Client: The target is Immunity protein 8, from Bacillaceae: MIIPKLYDLFILEEEWGKYEKDFKVTVEAFIGSNGKEEHEEVFTFYVVSPTYLDVVTAKSSVEVGRGLIIMKDFNIGVVETQITRLLPHCSGDTWEKVSMLLNRYGYGEYEKHPFL

The starting antibody Fv, numbered sequentially along each chain, is: VH: EVQLVESGPALVKPTQTLTLTCSFSGFSLSSSRVGLSWIRQPPGKALEWLALIQVFGSAKYITYSSSLKTRLTISKDTSKSQVVLTMTNMDPVDTATYYCARMDRDESVLNKYLDLWGRGTLVTVSS VL: QPVLTQPPSASGTPGQRVTISCSGSSSNIGNYYVSWYQQVPGTAPKLLIYGNDERPSGVPDRFSGSKSATSASLAISGLQSEDEADYYCAALVYRGGPHYVFGGGTKLTVL

Here is the predicted structure of the unmutated complex.
Amino acid sequence: MIIPKLYDLFILEEEWGKYEKDFKVTVEAFIGSNGKEEHEEVFTFYVVSPTYLDVVTAKSSVEVGRGLIIMKDFNIGVVETQITRLLPHCSGDTWEKVSMLLNRYGYGEYEKHPFL
Amino acid sequence: EVQLVESGPALVKPTQTLTLTCSFSGFSLSSSRVGLSWIRQPPGKALEWLALIQVFGSAKYITYSSSLKTRLTISKDTSKSQVVLTMTNMDPVDTATYYCARMDRDESVLNKYLDLWGRGTLVTVSS
Amino acid sequence: QPVLTQPPSASGTPGQRVTISCSGSSSNIGNYYVSWYQQVPGTAPKLLIYGNDERPSGVPDRFSGSKSATSASLAISGLQSEDEADYYCAALVYRGGPHYVFGGGTKLTVL
């Protein structure tokens, strides 16, 4: 049983409106196994405000909400906490299973490059 | 024992490119999941952060001081335990002691700090 | 670039308690962990406090740190002559990409 662990968190990109209430912050989470078999994968999450979503849906009418972490005020510590709370629910016997479960919440770097 | 040692020229002429090497032992950037940072200190002045490199698997994550970004390049020598900083177009105001330091973290991945510093190397830019 | 503001100097006599402030904002102190570094003249900086209030092994418990939403503080109790040094606060700030921000430093004189 592999239980994924968060090893680091980076901000890749930031989009801010006129006020701090309008944002989309792209975050990369470095997630890996915690045992003898070492696996590491980067997962992308999009941290967005309700204001940002209002603007986007005014243009597109609809968005599919994969990889979103929605918060009123940006706080990277809250992002870390939320991701850490997801990890126990993404355990499995292989990294391929763990990665597939994590892809329900974020975009893993191996999603387009299947394990061989 | 964990060690970091800066090396490079003591004297550089204006407009030249400075190349500094941080040689480290007792840890690996990838297997220890620590980072490495460059900081400088002009004589009698405050510390100024320059650059940070972190490694995760085969990926490298690099950030630079916004004011110096166009002049700085940091790289890791995969065959050696070394990180290299290059700074272009040197000027007398760049005269400083240059430090490399290891960045480690705690249980929270956001609690990052510079836990080990090299002794520093003084670089003088002639007038 | 974000600024962490420290008083340029502080002083005390042996045995006294001295505090050194580090002023910022919620966007650079309130949301992030603060570390403190001691630099004895002529030497490299040394980690003194991390995680706002944690001491690494070998740092006496008379050094302590604290943080509020907009500021951090280093306290030195039982001041000793060897505490005469420069003290820097720092934070890793994530807005605009992850980067370290150092305060301007405080020169502590032991009278």
């Amino acid at each position: 049983m592999i239980i994924p662990k968060l090893y680091d968190l980076f901000i890749l990109e930031e989009e801010w409106g006129k006020y701090e209430k309008d944002f989309k912050v792209t975050v990369e989470a470095f997630i890996g196994s915690n045992g003898k078999e070492e696996h590491e994968e980067v997962f992308t999450f999009y941290v967005v405000s309700p204001t940002y979503l209002d603007v986007v849906t005014a243009k597109s009418s609809v968005e599919v909400g994969r990889g979103l972490i929605i918060m009123k005020d940006f706080n990277i510590g809250v992002v870390e906490t939320q991701i850490t709370r997801l990890l126990p629910h993404c355990s499995g016997d292989t990294w391929e299973k763990v990665s597939m479960l994590l892809n329900r919440y974020g975009y893993g770097e191996y999603e387009k490059h299947p394990f061989l | 024992e964990v060690q970091l040692v800066e090396s490079g020229p003591a004297l550089v002429k204006p407009t030249q490119t400075l190349t500094l090497t941080c040689s480290f032992s007792g840890f690996s950037l990838s297997s220890s999941r620590v980072g490495l940072s460059w900081i400088r200190q002009p004589p009698g002045k405050a510390l100024e952060w320059l650059a940070l490199i972190q490694v995760f698997g085969s990926a490298k994550y690099i950030t630079y001081s916004s004011s110096l970004k166009t002049r700085l390049t940091i790289s890791k020598d995969t065959s050696k335990s070394q990180v290299v900083l290059t700074m272009t177009n040197m000027d007398p105001v760049d005269t400083a002691t240059y430090y490399c330091a290891r960045m480690d973290r705690d249980e929270s991945v956001l609690n990052k700090y510079l836990d080990l510093w090299g002794r520093g190397t003084l670089v003088t830019v002639s007038s | 670039q974000p600024v962490l503001t420290q008083p340029p100097s502080a002083s005390g006599t042996p045995g006294q308690r001295v505090t050194i402030s580090c002023s910022g904002s919620s966007s650079n102190i309130g949301n992030y962990y603060v570390s403190w570094y001691q630099q004895v003249p002529g030497t490299a900086p040394k980690l003194l406090i991390y995680g706002n209030d944690e001491r690494p092994s070998g740092v006496p418990d008379r050094f302590s740190g604290s943080k509020s939403a907009t500021s951090a503080s280093l306290a030195i109790s039982g001041l000793q002559s060897e505490d005469e040094a420069d003290y820097y606060c720092a934070a890793l700030v994530y807005r605009g990409g992850p980067h370290y921000v150092f305060g301007g430093g405080t020169k502590l004189t032991v009278l």

Consultant: Every structure and outcome here is a computed prediction, not a laboratory measurement.

Client: Take heavy-chain Y to R at position 61, in CDR-H2. The tyrosine rests on target F10 and F30 and hydrogen-bonds to E28. Stronger binder, weaker binder, or no change?

Consultant: Stronger, by prediction, so this candidate becomes the reference. Arginine keeps both aromatic contacts and forms a salt bridge with target E28. Its long stem and charged tip probably suit an acid beside hydrophobic rings.

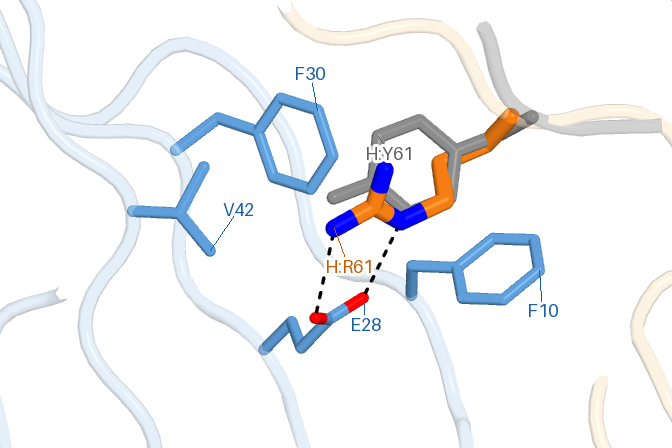
Heavy-chain Y to R at position 61, old side chain gray and new orange, with target F10, E28, F30 and V42 in blue. In every panel, a dashed line is a polar contact in that particular model; the description keeps to bonds found in a majority of the models.

Client: Consider heavy-chain Q to L at position 54 and R to N at 105. Q54 hydrogen-bonds to target D8, and R105 to the target's Y7 backbone. Would binding remain the same?

Consultant: No, it is predicted to increase, and both mutations join the reference. The new residues only graze the target, while heavy-chain F56 gains contact with target E41. Those contacts don't readily explain the gain, and neither mutation can be credited alone.

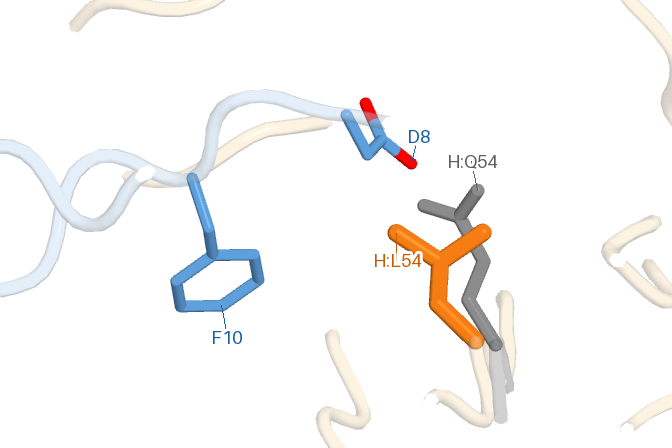
Heavy-chain Q to L at position 54, with target D8 and F10.

Client: Would heavy-chain L to H at position 54 and V to T at 109 help or hurt? L54 brushes target D8 and F10; V109 nestles against target L6 through L9 and E80.

Consultant: Hurt, in the model. Histidine hydrogen-bonds to target D8 and threonine to E80, but packing on L6 and L9 disappears. The polar bonds may not repay the lost hydrophobic contact.

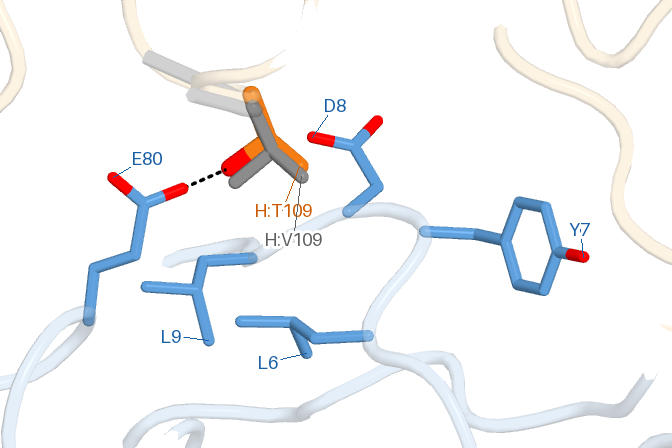
Heavy-chain V to T at position 109, with target L6, Y7, D8, L9 and E80.

Client: Where does reverting heavy-chain R to Y at position 61 fall: stronger, weaker or unchanged? The arginine touches target F10 and F30 and pairs with E28.

Consultant: Predicted weaker. Tyrosine still meets both rings but makes no bond to target E28, supporting the idea that the charge matters.

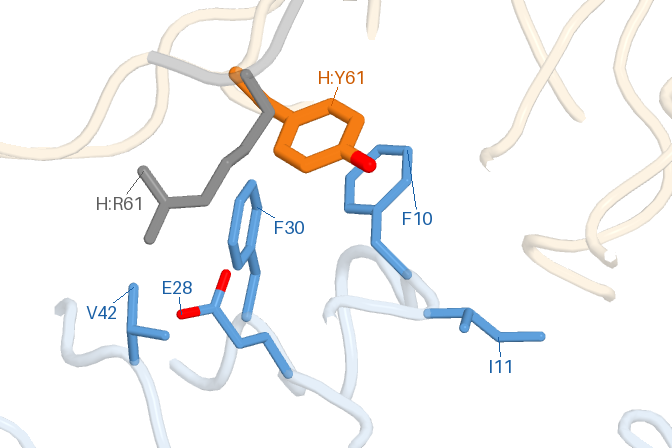
Heavy-chain R to Y at position 61, with target F10, I11, E28, F30 and V42.

Client: If heavy-chain L to Y at position 54 were the only difference, would binding hold steady? The leucine skims target D8 and F10.

Consultant: No, computed binding decreases. Tyrosine merely grazes target D8, so its ring may be bulk this spot cannot use.

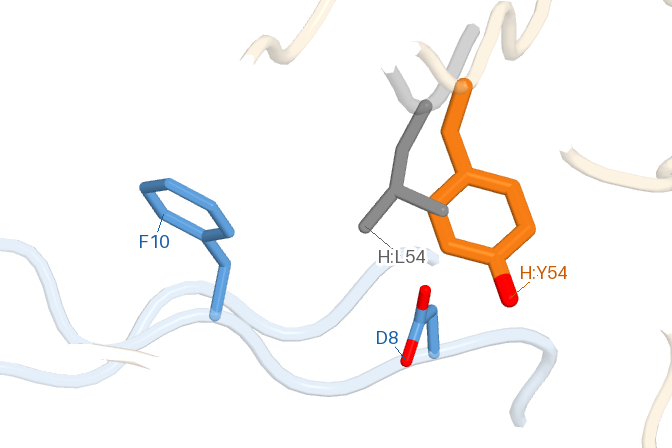
Heavy-chain L to Y at position 54, with target D8 and F10.

Client: Do heavy-chain R to Q at position 33 and S to V at 58 help or hurt? R33 contacts target Y7 and G35 and salt-bridges E40; S58 has no lasting contact.

Consultant: They hurt badly, by prediction. Glutamine hydrogen-bonds to target K5 and Y7, and valine meets E38. The pose shifts, and heavy-chain F56 loses target I31, E40 and E41. That rearrangement may be the cost, and either mutation could drive it.

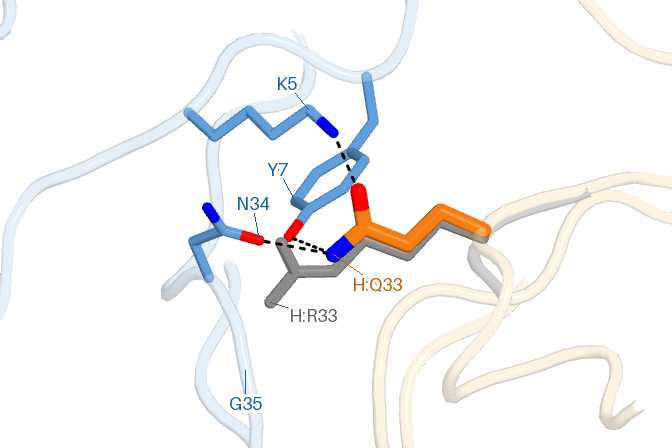
Heavy-chain R to Q at position 33, the old binder overlaid on the new pose, with target K5, Y7, N34 and G35.

Client: Classify heavy-chain L to R at position 110 with light-chain R to K at 95. L110 lies against target I76 and E80; R95 rests on target W16 and pairs with E14 and E20.

Consultant: A much weaker binder, as modelled. The new arginine gains a salt bridge to target E80, but lysine loses both bridges and the W16 contact. Positive charge alone seems a poor substitute for arginine's reach and flat tip, though both mutations may contribute.

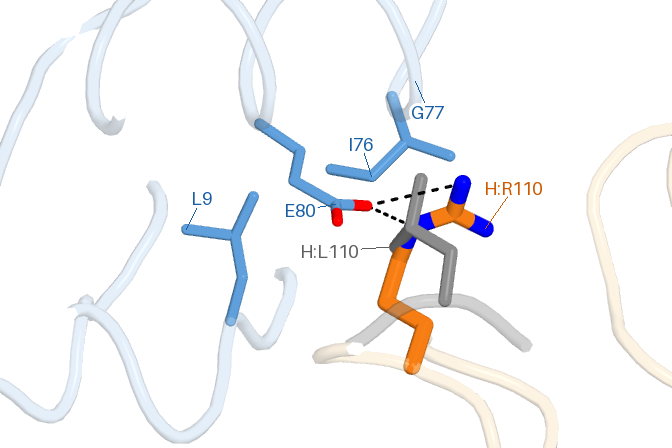
Heavy-chain L to R at position 110, with target L9, I76, G77 and E80.

Client: Would binding stay level with heavy-chain F to Y at position 56 and S to F at 58? F56 covers target Y7, F30, I31, E40 and E41; S58 holds nothing steadily.

Consultant: No, it is expected to fall. Tyrosine hydrogen-bonds to target D8 but leaves I31, E40 and E41, while the new phenylalanine adds little contact. The hydroxyl may draw the ring out of its seat.

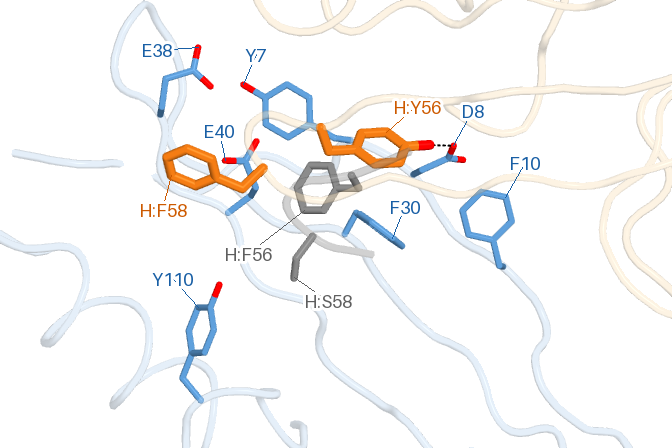
Heavy-chain F to Y at position 56 and S to F at 58, with target Y7, D8, F10, F30, E38, E40 and Y110.

Client: Is heavy-chain R to Y at position 33 with light-chain P to N at 98 a help or a hindrance? R33 engages target Y7, G35 and E40; P98 sits on target F10.

Consultant: A predicted help, and both enter the reference. Tyrosine keeps those neighbors, hydrogen-bonding to target E40 in place of the salt bridge. Asparagine retains target F10 and adds I11, including a hydrogen bond to its backbone. Anchoring that strand may help, but the mutations aren't separated here.

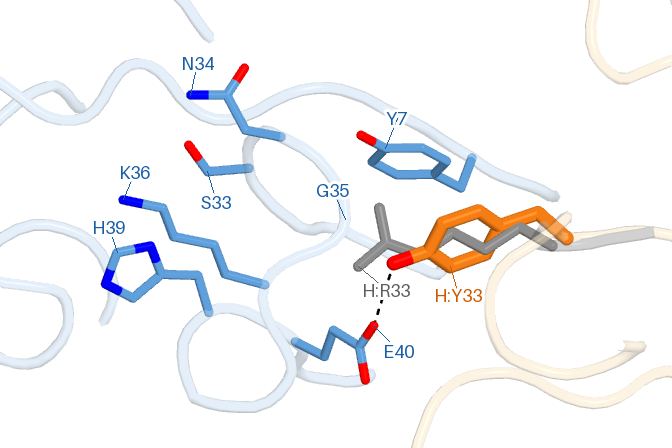
Heavy-chain R to Y at position 33, with target Y7, S33, N34, G35, K36, H39 and E40.

Client: Which bin takes heavy-chain F to Y at position 56 with S to P at 108? F56 touches target Y7, F30, I31 and E40; S108 hydrogen-bonds to target E80.

Consultant: Weaker binder, the prediction says. Tyrosine bonds to target D8 while giving up Y7, I31 and E40, and proline has no hydroxyl to offer E80. Either loss could matter.

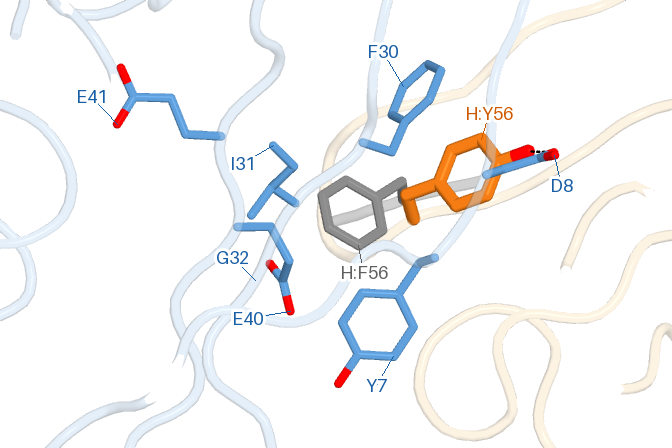
Heavy-chain F to Y at position 56, with target Y7, D8, F30, I31, G32, E40 and E41.

Client: With only heavy-chain Y to V at position 33, would binding remain the same? The tyrosine lies against target Y7 and G35 and hydrogen-bonds to E40.

Consultant: Yes, about the same in the model, and the reference stays. Valine contacts target Y7 and D8, suggesting that the bond to E40 is dispensable here.

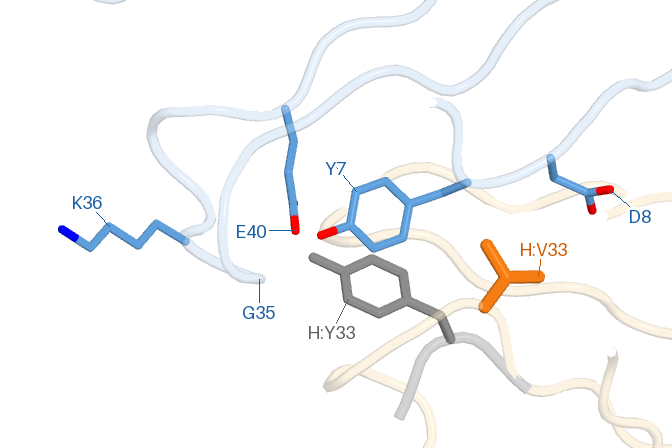
Heavy-chain Y to V at position 33, with target Y7, D8, G35, K36 and E40.

Client: Would heavy-chain S to G at position 108 and light-chain R to P at 95 help or hurt? S108 bonds to target E80; R95 holds target W16 and E20.

Consultant: The predicted harm is large. Glycine scarcely reaches target E80, and proline only brushes E14. Both CDR3 loops lose a polar anchor, which probably accounts for it.

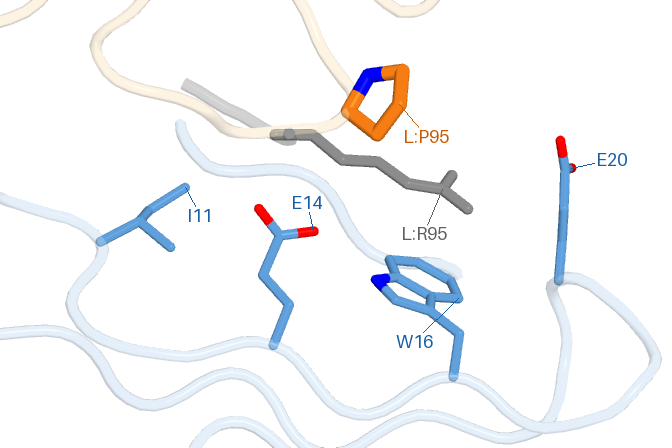
Light-chain R to P at position 95, with target I11, E14, W16 and E20.

Client: Stronger, weaker or unchanged for heavy-chain L to Y at position 110 with light-chain Y to L at 94? L110 contacts target L9, I76 and E80; Y94 spans target I11 and I76.

Consultant: Far weaker, as computed. The new tyrosine trades target L9 for G77, and the new leucine moves to target W16 and F74. The original shapes may fit the groove between strand and helix better.

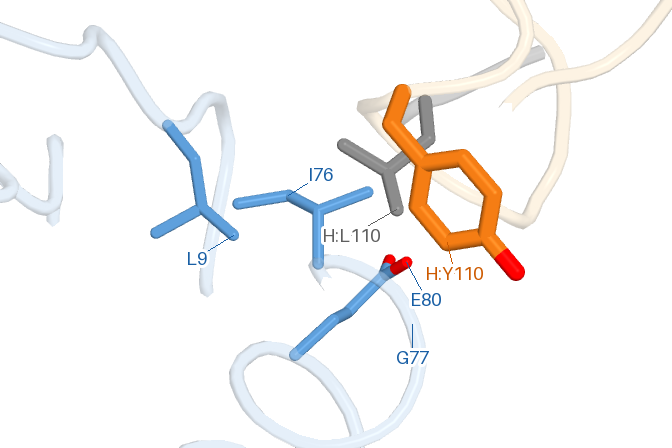
Heavy-chain L to Y at position 110, with target L9, I76, G77 and E80.

Client: Would heavy-chain L to H at position 110 and light-chain G to V at 97 leave binding alone? L110 meets target L9, I76 and E80; G97's backbone bonds to target E14.

Consultant: No, predicted binding drops sharply. Histidine hydrogen-bonds to target E80 but loses L9, while valine keeps the E14 bond. Position 110 may need an aliphatic side chain, or valine may strain a turn that suits glycine.

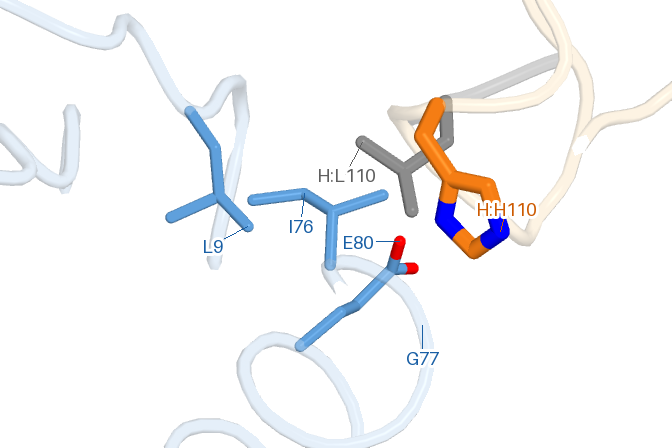
Heavy-chain L to H at position 110, with target L9, I76, G77 and E80.

Client: Help or hurt: heavy-chain A to F at position 59 and light-chain R to I at 95? A59 grazes target V42; R95 leans on target W16 and pairs with E20.

Consultant: Hurt, by prediction. Phenylalanine settles against target F30 and V42, but isoleucine makes no stable contact. The added packing apparently cannot offset losing the arginine.

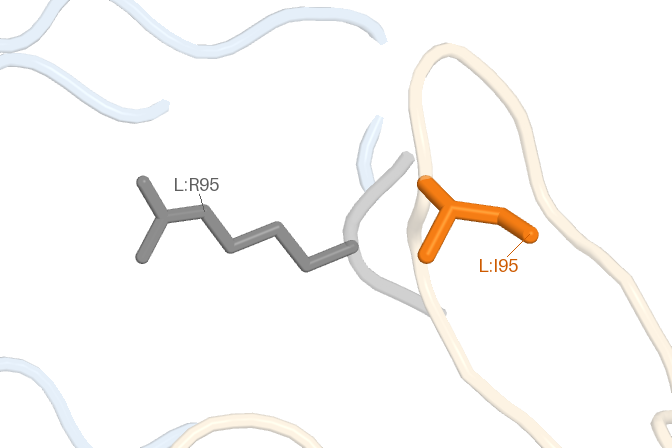
Light-chain R to I at position 95, the old binder overlaid on the new pose, with no target residue near enough to draw.

Client: How would you sort heavy-chain F to Y at position 56 with light-chain G to Q at 97? F56 contacts target Y7, F30, I31 and E40; G97's backbone bonds to target E14.

Consultant: As a predicted weaker binder. Glutamine loses the bond, and tyrosine again takes up target D8 at the expense of I31 and E40. That recurring trade casts suspicion on the hydroxyl, although it always comes with another mutation.

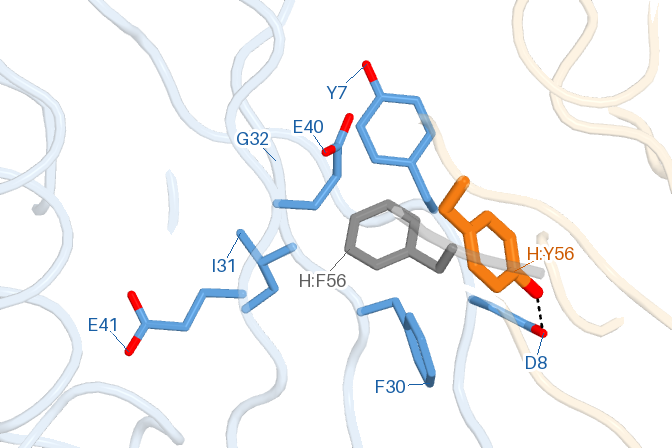
Heavy-chain F to Y at position 56, with target Y7, D8, F30, I31, G32, E40 and E41.

Client: If heavy-chain L to V at position 54 were the sole difference, would binding remain the same? The leucine lightly touches target D8 and F10.

Consultant: Yes, modelled binding is roughly level, so leucine stays. Valine packs against target F10 and F30, while minor contacts shift elsewhere. Either modest aliphatic side chain seems to fit.

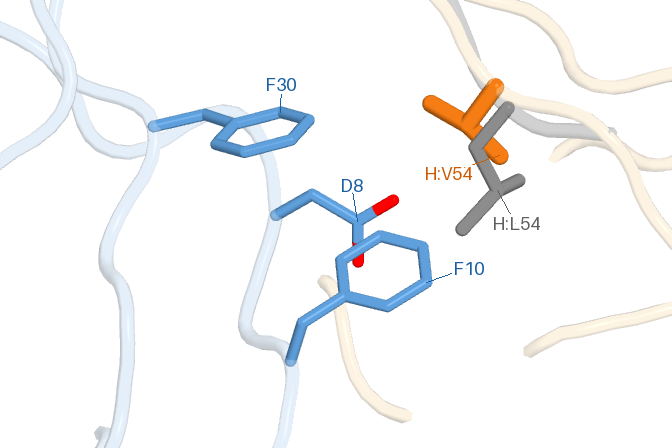
Heavy-chain L to V at position 54, with target D8, F10 and F30.

Client: Which design is best overall?

Consultant: The reference carrying heavy-chain Y33, L54, R61 and N105 with light-chain N98. It is predicted to bind far better than the start, with a confidently modelled interface: VH: EVQLVESGPALVKPTQTLTLTCSFSGFSLSSSYVGLSWIRQPPGKALEWLALILVFGSAKRITYSSSLKTRLTISKDTSKSQVVLTMTNMDPVDTATYYCARMDNDESVLNKYLDLWGRGTLVTVSS VL: QPVLTQPPSASGTPGQRVTISCSGSSSNIGNYYVSWYQQVPGTAPKLLIYGNDERPSGVPDRFSGSKSATSASLAISGLQSEDEADYYCAALVYRGGNHYVFGGGTKLTVL

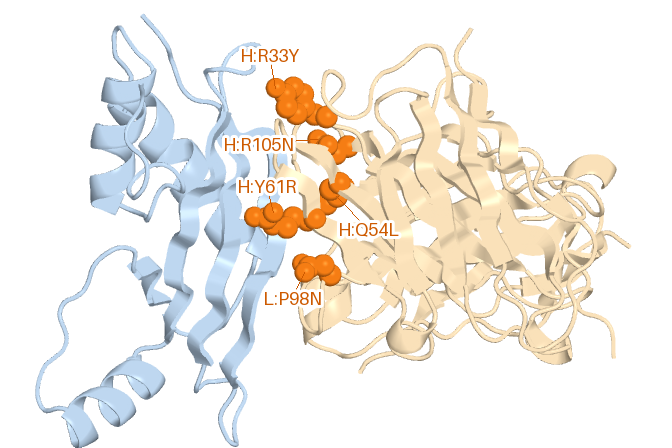
The final complex, target pale blue and binder pale orange, with side chains that differ from the start as orange spheres.

Client: What does this target want from a binder?

Consultant: The predictions favor hydrophobic packing along its strands and helix, with polar partners for nearby acids. The clearest case is heavy-chain R61, lying across target F10 and F30 to reach E28. Heavy-chain F56 covers target Y7, F30 and I31, while heavy-chain V109 and L110 fit against target L9 and the helix bearing I76 and E80. Heavy-chain S108 bonds to target E80, and heavy-chain K112, never varied, pairs with target D8.

Light-chain Y94 spans target I11 and I76, light-chain R95 holds target W16 and E20, light-chain G96 and G97 offer backbone bonds to target E14, and light-chain N98 bonds to the target's I11 backbone. Heavy-chain position 33 accepts tyrosine or valine, and 54 leucine or valine.

The predictions disfavor tyrosine at heavy-chain 54 or 61. With less certainty, since the mutations come in pairs, they also disfavor tyrosine at heavy-chain 56, polar or aromatic replacements at 109 and 110, and losing heavy-chain S108 or light-chain R95 or G97. A new hydrogen bond that costs existing packing is repeatedly a poor trade in these models.